Target, the zinc-finger of transposase IS204/IS1001/IS1096/IS1165 from Paracoccaceae: MPYTKVILGPRYQVRLEDMAATDCVFARCLACDRTWRIATHRLHDRYPAYERLLDITREMKCPCGAVGEQFVWHVLRASISVR

Starting nanobody (VHH), numbered sequentially along the chain: QVQLQESGGGLVQAGGSLRLSCAASAASSDIVVMGWYRQAPGKERAAAAAAIDDGRTLAADSVKGRFTISRDNAKNTVYLQMNSLKPEDTAVYYCAAYVLGNILREYWGQGTQVTVSS

Predicted structure:
Amino acid sequence: MPYTKVILGPRYQVRLEDMAATDCVFARCLACDRTWRIATHRLHDRYPAYERLLDITREMKCPCGAVGEQFVWHVLRASISVR
Amino acid sequence: QVQLQESGGGLVQAGGSLRLSCAASAASSDIVVMGWYRQAPGKERAAAAAAIDDGRTLAADSVKGRFTISRDNAKNTVYLQMNSLKPEDTAVYYCAAYVLGNILREYWGQGTQVTVSS
Repeated sequence: MPYTKVILGPRYQVRLEDMAATDCVFARCLACDRTWRIATHRLHDRYPAYERLLDITREMKCPCGAVGEQFVWHVLRASISVR
Repeated sequence: QVQLQESGGGLVQAGGSLRLSCAASAASSDIVVMGWYRQAPGKERAAAAAAIDDGRTLAADSVKGRFTISRDNAKNTVYLQMNSLKPEDTAVYYCAAYVLGNILREYWGQGTQVTVSS
């Protein structure tokens, strides 16, 4: 696959601007293993580019009741160069 | 439980064309990315092209301008149109997909041989 799955972290170092335009972005709940896609344009609409994933993650909630630190960010990142 | 089935490989003269297809037999799943790798004898697998479910596509520099990837989301099928084929394009071409069900999983096809003779 010309994409690879990458876990983004640590959340206190990774910023919204560190996501590439070609990334497909997901969150995974460590409590219940649900994974859902995140629309990156909505993140850019709500947060400045320098916002840390830690701060964004604090506003996330899972239907199972999990919050904050129980979420991990995965991206599918292109493994080939695009010009 | 996704199966990927490739078709369209075969033997072709240099300068010719082939069209590969890869159909996903999935019940109801979100197929996020579909794409093609290729592996020539004695070499590592190399990315060739990918199509994202939102219509964006990517291709390796080695095939840009010659290979075109397209995707029919209604049929869960990806196509690779290969034009101006060269002997160095000889490889097994693998379809692969990332599918989001309850979790995000990668699936691979069995591969289809493409042989380009001079």

All structures and binding outcomes described here were predicted by computation, and none was measured.

## Step 1: R56F

The predicted binding of R56F was about equal to that of the starting design, which remained the template. In CDR2, Arg56 had hydrogen-bonded to the backbone of target Ala21, whereas Phe56 rested against target Thr22. A backbone hydrogen bond between binder Asn102 and target Thr35 also disappeared, so gains and losses may have cancelled.

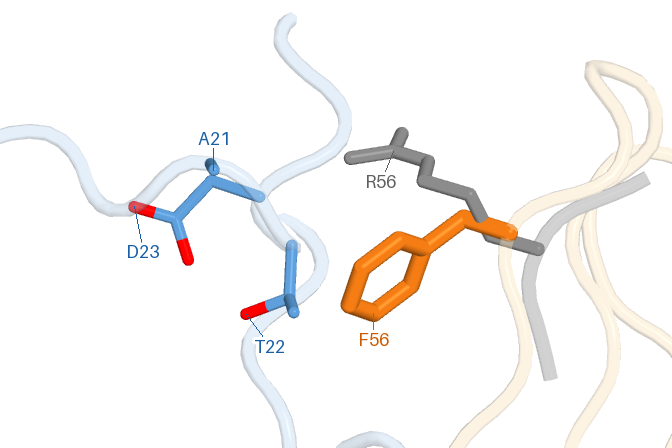
R56F, with the old side chain in gray, the new one in orange, and target Ala21, Thr22 and Asp23 in blue. Only one of the repeated predictions is pictured each time, with dashes for its possible hydrogen bonds; the description keeps to bonds found in a majority of the models.

## Step 2: L58R

Predicted affinity for L58R was compromised, and the mutation was dropped. Leu58 in CDR2 had packed against target Tyr3, Ile80 and Val82, but arginine only grazed target Tyr3, Thr22 and Ile80. A charged side chain probably suited this largely hydrophobic patch poorly.

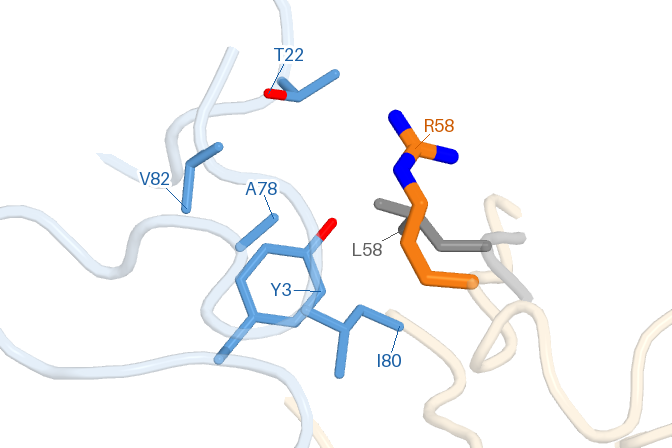
L58R beside target Tyr3, Thr22, Ile80 and Val82.

## Step 3: I52V, L104I, E106Y

The I52V/L104I/E106Y variant was predicted to be a stronger binder and became the template. Val52 in CDR2 kept target Tyr3 and added Cys24. In CDR3, Ile104 retained target Lys5 and Phe26 but lost Leu76, while Tyr106, like glutamate before it, lay against target Met1. Binder Tyr98 also reached target Thr4, and the binder's Asn102 backbone gained a hydrogen bond to target Thr35. No single mutation could be credited.

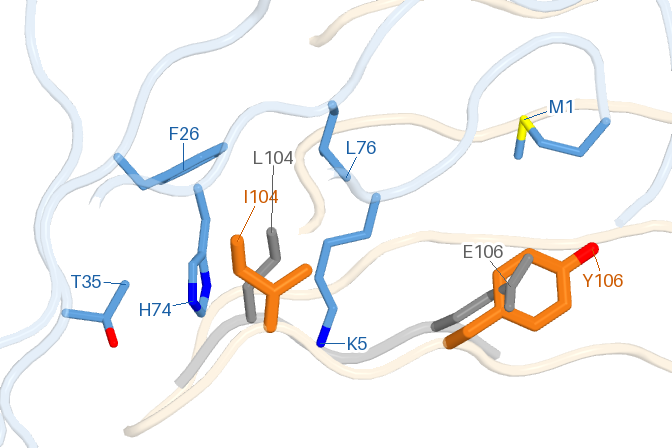
L104I and E106Y with target Met1, Lys5, Phe26 and Leu76.

## Step 4: A50V, V52D, I104S

With A50V, V52D and I104S, affinity was expected to fall sharply, and the template was kept. No reliable complex emerged. Previously, binder Ala50 had contacted target Pro2 and Tyr3, Val52 target Tyr3 and Cys24, and Ile104 target Lys5 and Phe26. Crowding, a buried charge or lost hydrophobic surface could each have contributed.

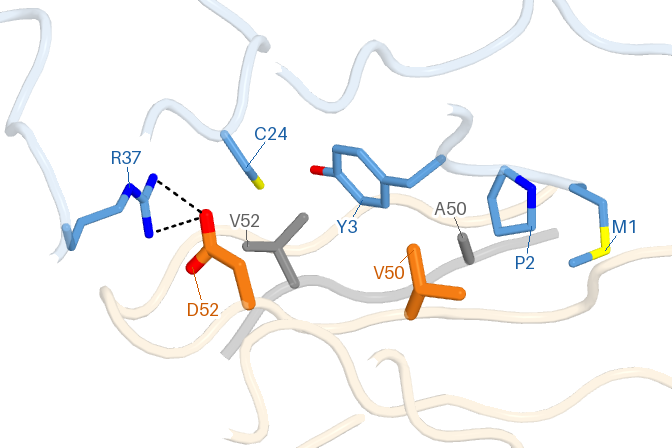
V52D and A50V with target Pro2, Tyr3 and Cys24.

## Step 5: V33I, I104F, Y106D

The modeled interface for V33I/I104F/Y106D was far worse than that of the template, which was retained. In CDR1, residue 33 exchanged target Met1 and Tyr3 for Leu76. Binder Phe104 met target Phe26, His74 and Leu76 but left Lys5, and binder Asp106 scarcely reached target Met1. A looser hold on the target's N-terminal segment may have outweighed new framework contacts.

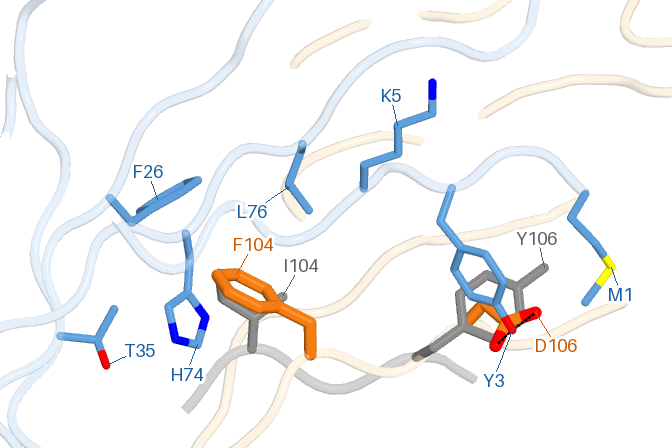
I104F and Y106D with target Met1, Lys5, Phe26 and His74.

## Step 6: Y98S

Predicted affinity for Y98S was severely compromised, so tyrosine stayed. This CDR3 residue had packed against target Met1, Tyr3, Thr4 and Leu76 and hydrogen-bonded to the target backbone at Tyr3 and Lys5. Serine made only glancing contacts. Although it retained a hydroxyl, it was presumably too short to replace either the bonds or the ring's packing.

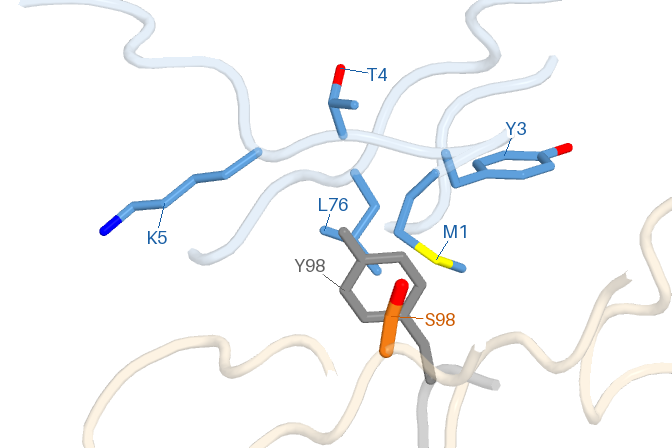
Y98S among target Met1, Tyr3, Thr4, Lys5 and Leu76.

## Step 7: R56T, Y98S, L100F

The R56T/Y98S/L100F variant, set against the template, was predicted to be a much weaker binder and was discarded. It could not be placed reliably. In the template, binder Arg56 had bonded to the target backbone at Ala21 and Thr22, and Leu100 in CDR3 had covered target Phe26 and Thr35. Losing binder Tyr98 may have sufficed, leaving the other mutations' effects unresolved.

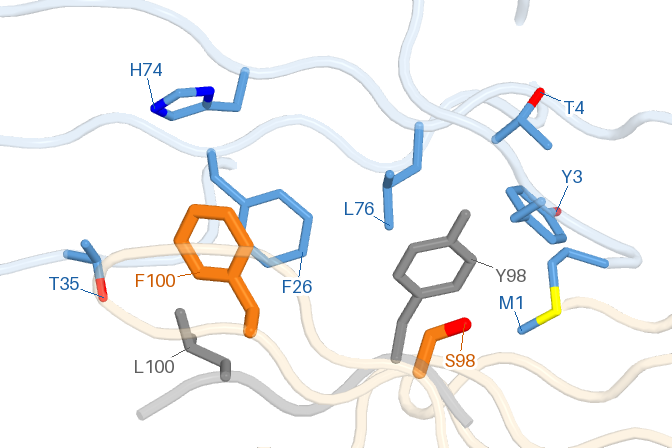
Y98S and L100F with target Tyr3, Phe26, Thr35 and Leu76.

## Step 8: V32M, L58V, A96V

In a binder carrying V32M, L58V and A96V, affinity was expected to drop steeply, and none was adopted. Each position kept its partners and added others: target Arg37 for Met32 in CDR1, target Ile80 and Val82 for Val58, and target Pro2 for Val96 in CDR3. However, binder Val33, Tyr98 and Ile104 lost their packing with target Met1, Thr4 and Lys5, respectively. Those N-terminal contacts may have mattered more.

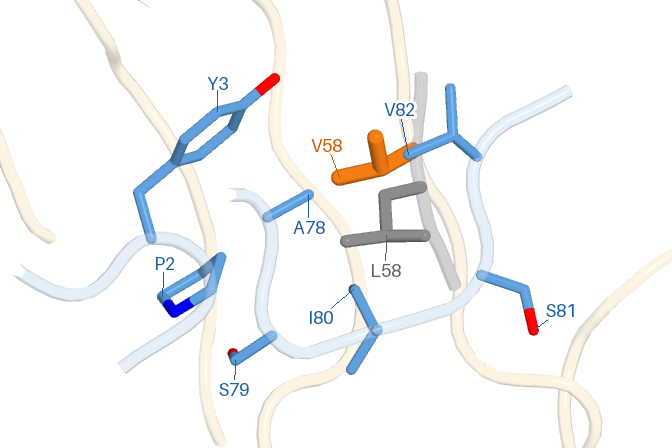
L58V beside target Tyr3, Ala78, Ile80 and Val82.

## Step 9: N102H

The computed interface for N102H was about as favorable as that of the template, which stayed unchanged. In CDR3, Asn102 had bonded through its backbone to target Thr35. Histidine also made a backbone bond there, while contacting target Asp33 and hydrogen-bonding to its backbone. The contacts did not explain why these additions brought no benefit.

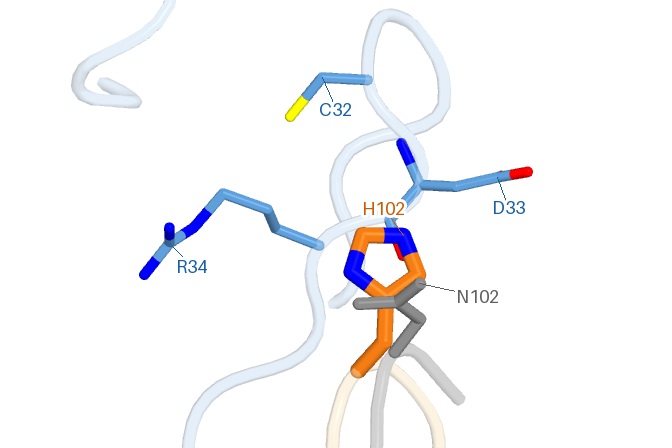
N102H near target Cys32, Asp33 and Arg34.

## Step 10: I103G

Predicted affinity for I103G was improved, and the mutation entered the template. Ile103 in CDR3 had only brushed target Arg28 and Thr35, and glycine was similarly peripheral, near target Asp33 and Thr35. The backbone of binder Ile104 gained a hydrogen bond to target Lys5, although binder Val52 lost target Cys24 and binder Asn102 lost a bond to target Thr35. Glycine's conformational freedom may have let the loop settle more favorably.

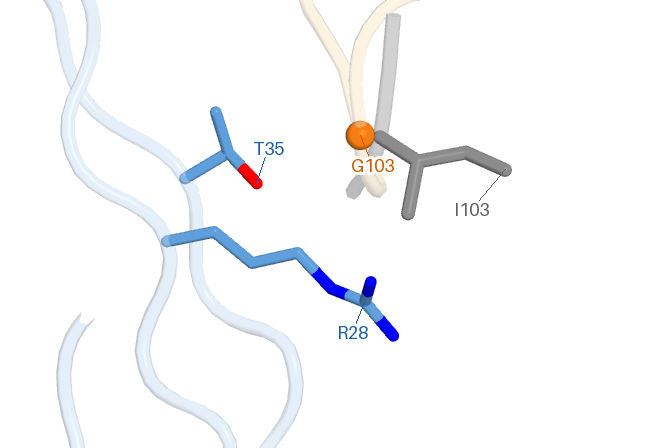
I103G near target Arg28 and Thr35.

## Step 11: L58S, L100N, I104L

The L58S/L100N/I104L variant was modeled as a far weaker binder than the template and was set aside. Binder Ser58 kept target Ile80 and Val82 but lost Pro2, Tyr3 and Ala78. Binder Asn100 placed a polar amide against target Phe26 and Thr35, where leucine had been, and binder Leu104 lost target Thr35. Reduced hydrophobic packing was a plausible shared cause.

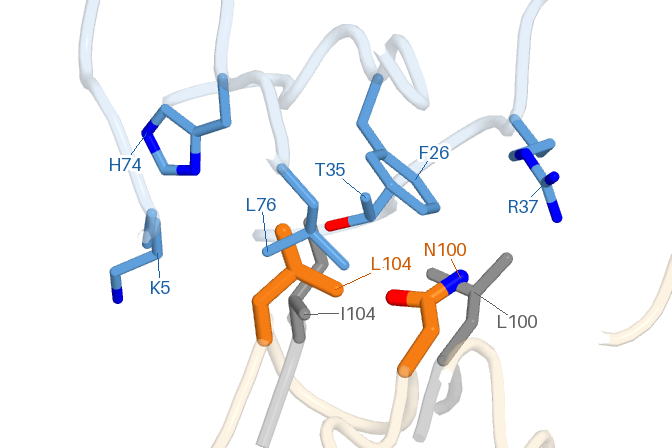
I104L and L100N with target Lys5, Phe26, Thr35 and Leu76.

## Step 12: R56F

With R56F on the updated template, affinity was expected to rise, and the mutation was carried forward. Binder Arg56 had bonded to the target backbone at Ala21 and Thr22 but lay near the like-charged target Arg37. Phenylalanine instead packed against target Thr22 and Val82. Neither that repulsion nor this Val82 contact had appeared in step 1, which may explain the different outcome. The gain came despite binder Leu58 losing target Ala78 and binder Ile104 losing its bond to target Lys5.

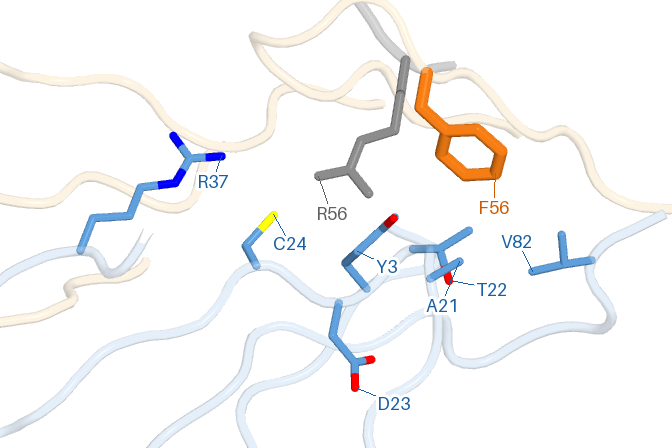
R56F with target Ala21, Thr22, Arg37 and Val82.

## Step 13: D53Y, G103I, I104L

The predicted interface for D53Y/G103I/I104L was far worse than that of the template, which was kept. The binder sat differently on the target. In CDR2, the salt bridge from Asp53 to target Arg37 gave way to a tyrosine that contacted target Trp36 and bonded to the Arg37 backbone. Binder Ile103 made no stable contact, and Leu104 retained only target Leu76. The lost charge pairing could not be separated from the CDR3 changes.

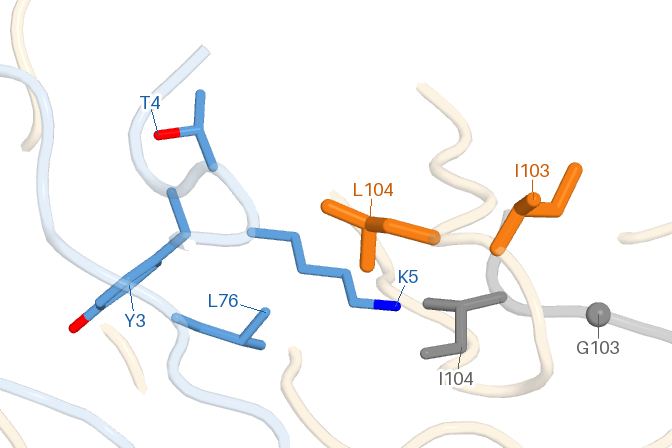
I104L and G103I near target Tyr3, Lys5 and Leu76, with the template laid onto the variant's pose.

## Step 14: G35A

Computed affinity for G35A was greatly compromised, and glycine was retained. Gly35 in CDR1 had lightly touched target Met1, whereas alanine pressed against target Pro2. Binder Val33 and Ala96 lost target Met1, and binder Leu58 lost target Pro2, while framework residues gained contacts. One added methyl group apparently displaced the target's N-terminus.

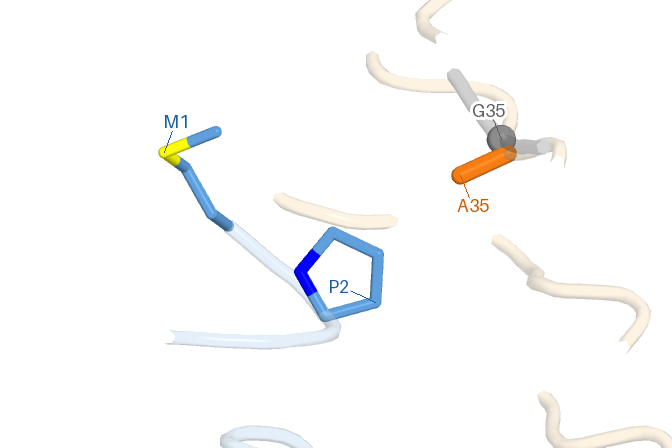
G35A beside target Met1 and Pro2.

## Step 15: A50F

The A50F variant was predicted to bind much more weakly than the template and was not kept. Ala50 in CDR2 had fitted against target Pro2 and Tyr3, but with phenylalanine no dependable binding arrangement was found. The site probably lacked room for an aromatic ring.

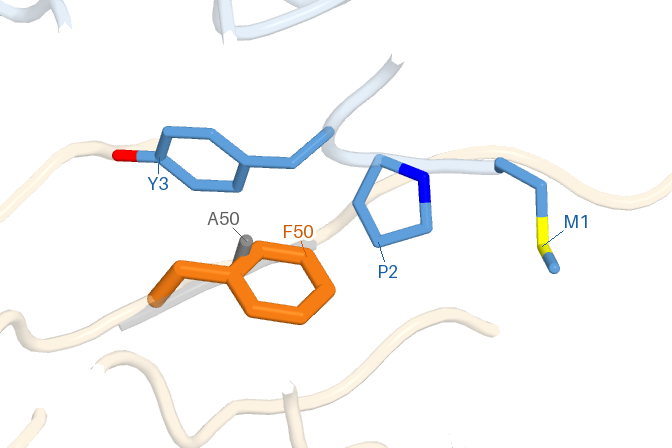
A50F with target Met1, Pro2 and Tyr3.

## Step 16: F56R, L58V, Y106V

With F56R, L58V and Y106V, affinity was expected to fall substantially, so the template stood. Binder Arg56 traded packing for hydrogen bonds to the target backbone at Ala21 and Asp23, again close to target Arg37. Binder Val58 exchanged target Pro2 and Tyr3 for Thr22 and Ala78, and Val106 lost a faint contact with target Met1. Reversing step 12 probably accounted for part of the decline.

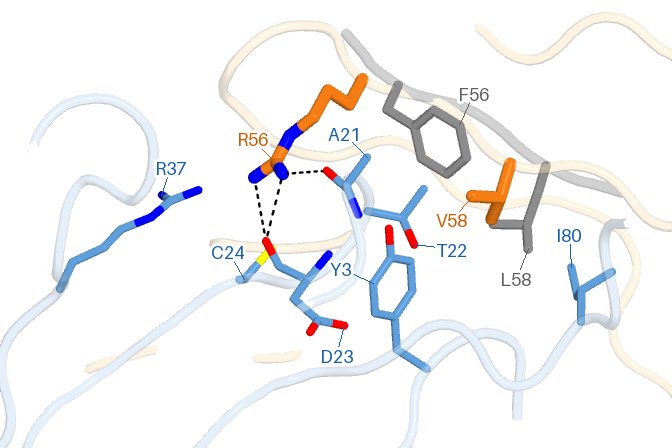
L58V and F56R with target Tyr3, Thr22, Arg37 and Ile80.

## Step 17: V52L, L58G, A96E

Predicted binding for V52L/L58G/A96E was far worse than that of the template, and the variant was dropped. Its position on the target was uncertain. Binder Val52 had contacted target Tyr3, Leu58 target Pro2, Tyr3 and Ile80, and Ala96 target Met1. Removing the side chain at 58 or placing a charge beside the methionine could have disrupted this cluster.

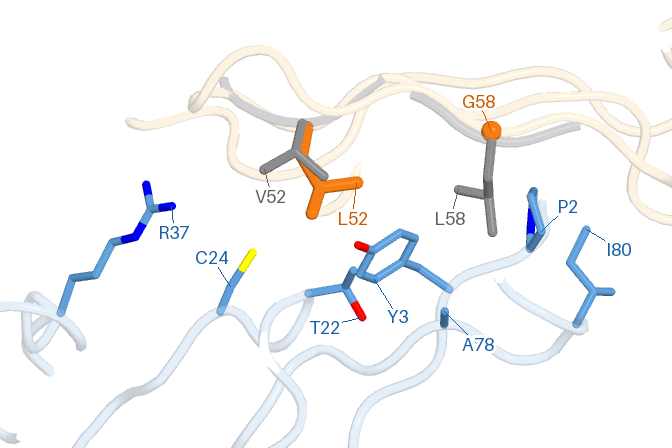
V52L and L58G near target Pro2, Tyr3 and Ile80, with the variant laid onto the template's pose.

## Final design and target preferences

The best design came from step 12, carried I52V, R56F, I103G, L104I and E106Y, and was predicted to bind far better than the starting nanobody, with a confidently modeled interface.

Final sequence: QVQLQESGGGLVQAGGSLRLSCAASAASSDIVVMGWYRQAPGKERAAAAAAVDDGFTLAADSVKGRFTISRDNAKNTVYLQMNSLKPEDTAVYYCAAYVLGNGIRYYWGQGTQVTVSS

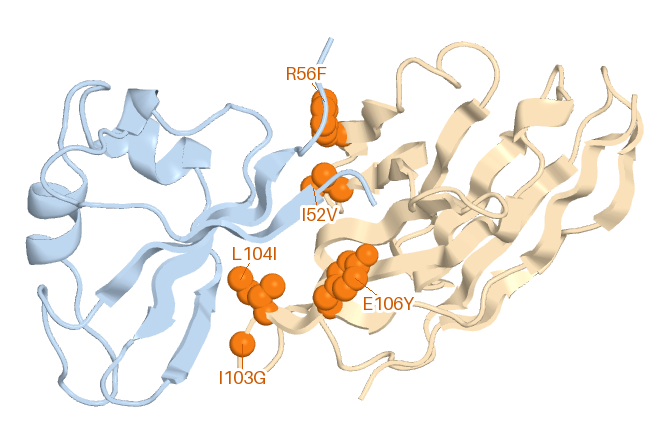
The final complex, with the target in pale blue, the binder in pale orange and side chains differing from the start as orange spheres.

The predictions favored a close fit around the target's N-terminal residues, Met1 to Lys5. Binder Tyr98 supplied both aromatic packing and backbone hydrogen bonding there, supported by Val33, Val52 and Ala96. Binder positions 35 and 50 appeared to need the small side chains of glycine and alanine, respectively.

Hydrophobic residues were favored around this core: binder Leu58 against target Pro2, Tyr3 and Ile80, and binder Phe56, in the later template, against target Thr22 and Val82. Binder Val32, Leu100 and Ile104 covered target Phe26, and binder Asp53 paired with target Arg37, although none of these four positions was varied alone. Glycine was preferred to isoleucine at binder position 103 despite making little contact.

The predictions disfavored added bulk at binder positions 35 and 50, loss of the ring at 98, and arginine at 58. Combinations that put polar or charged residues into the hydrophobic contacts also fared poorly, and extra contacts elsewhere did not appear to compensate for a disturbed fit at the target's N-terminus.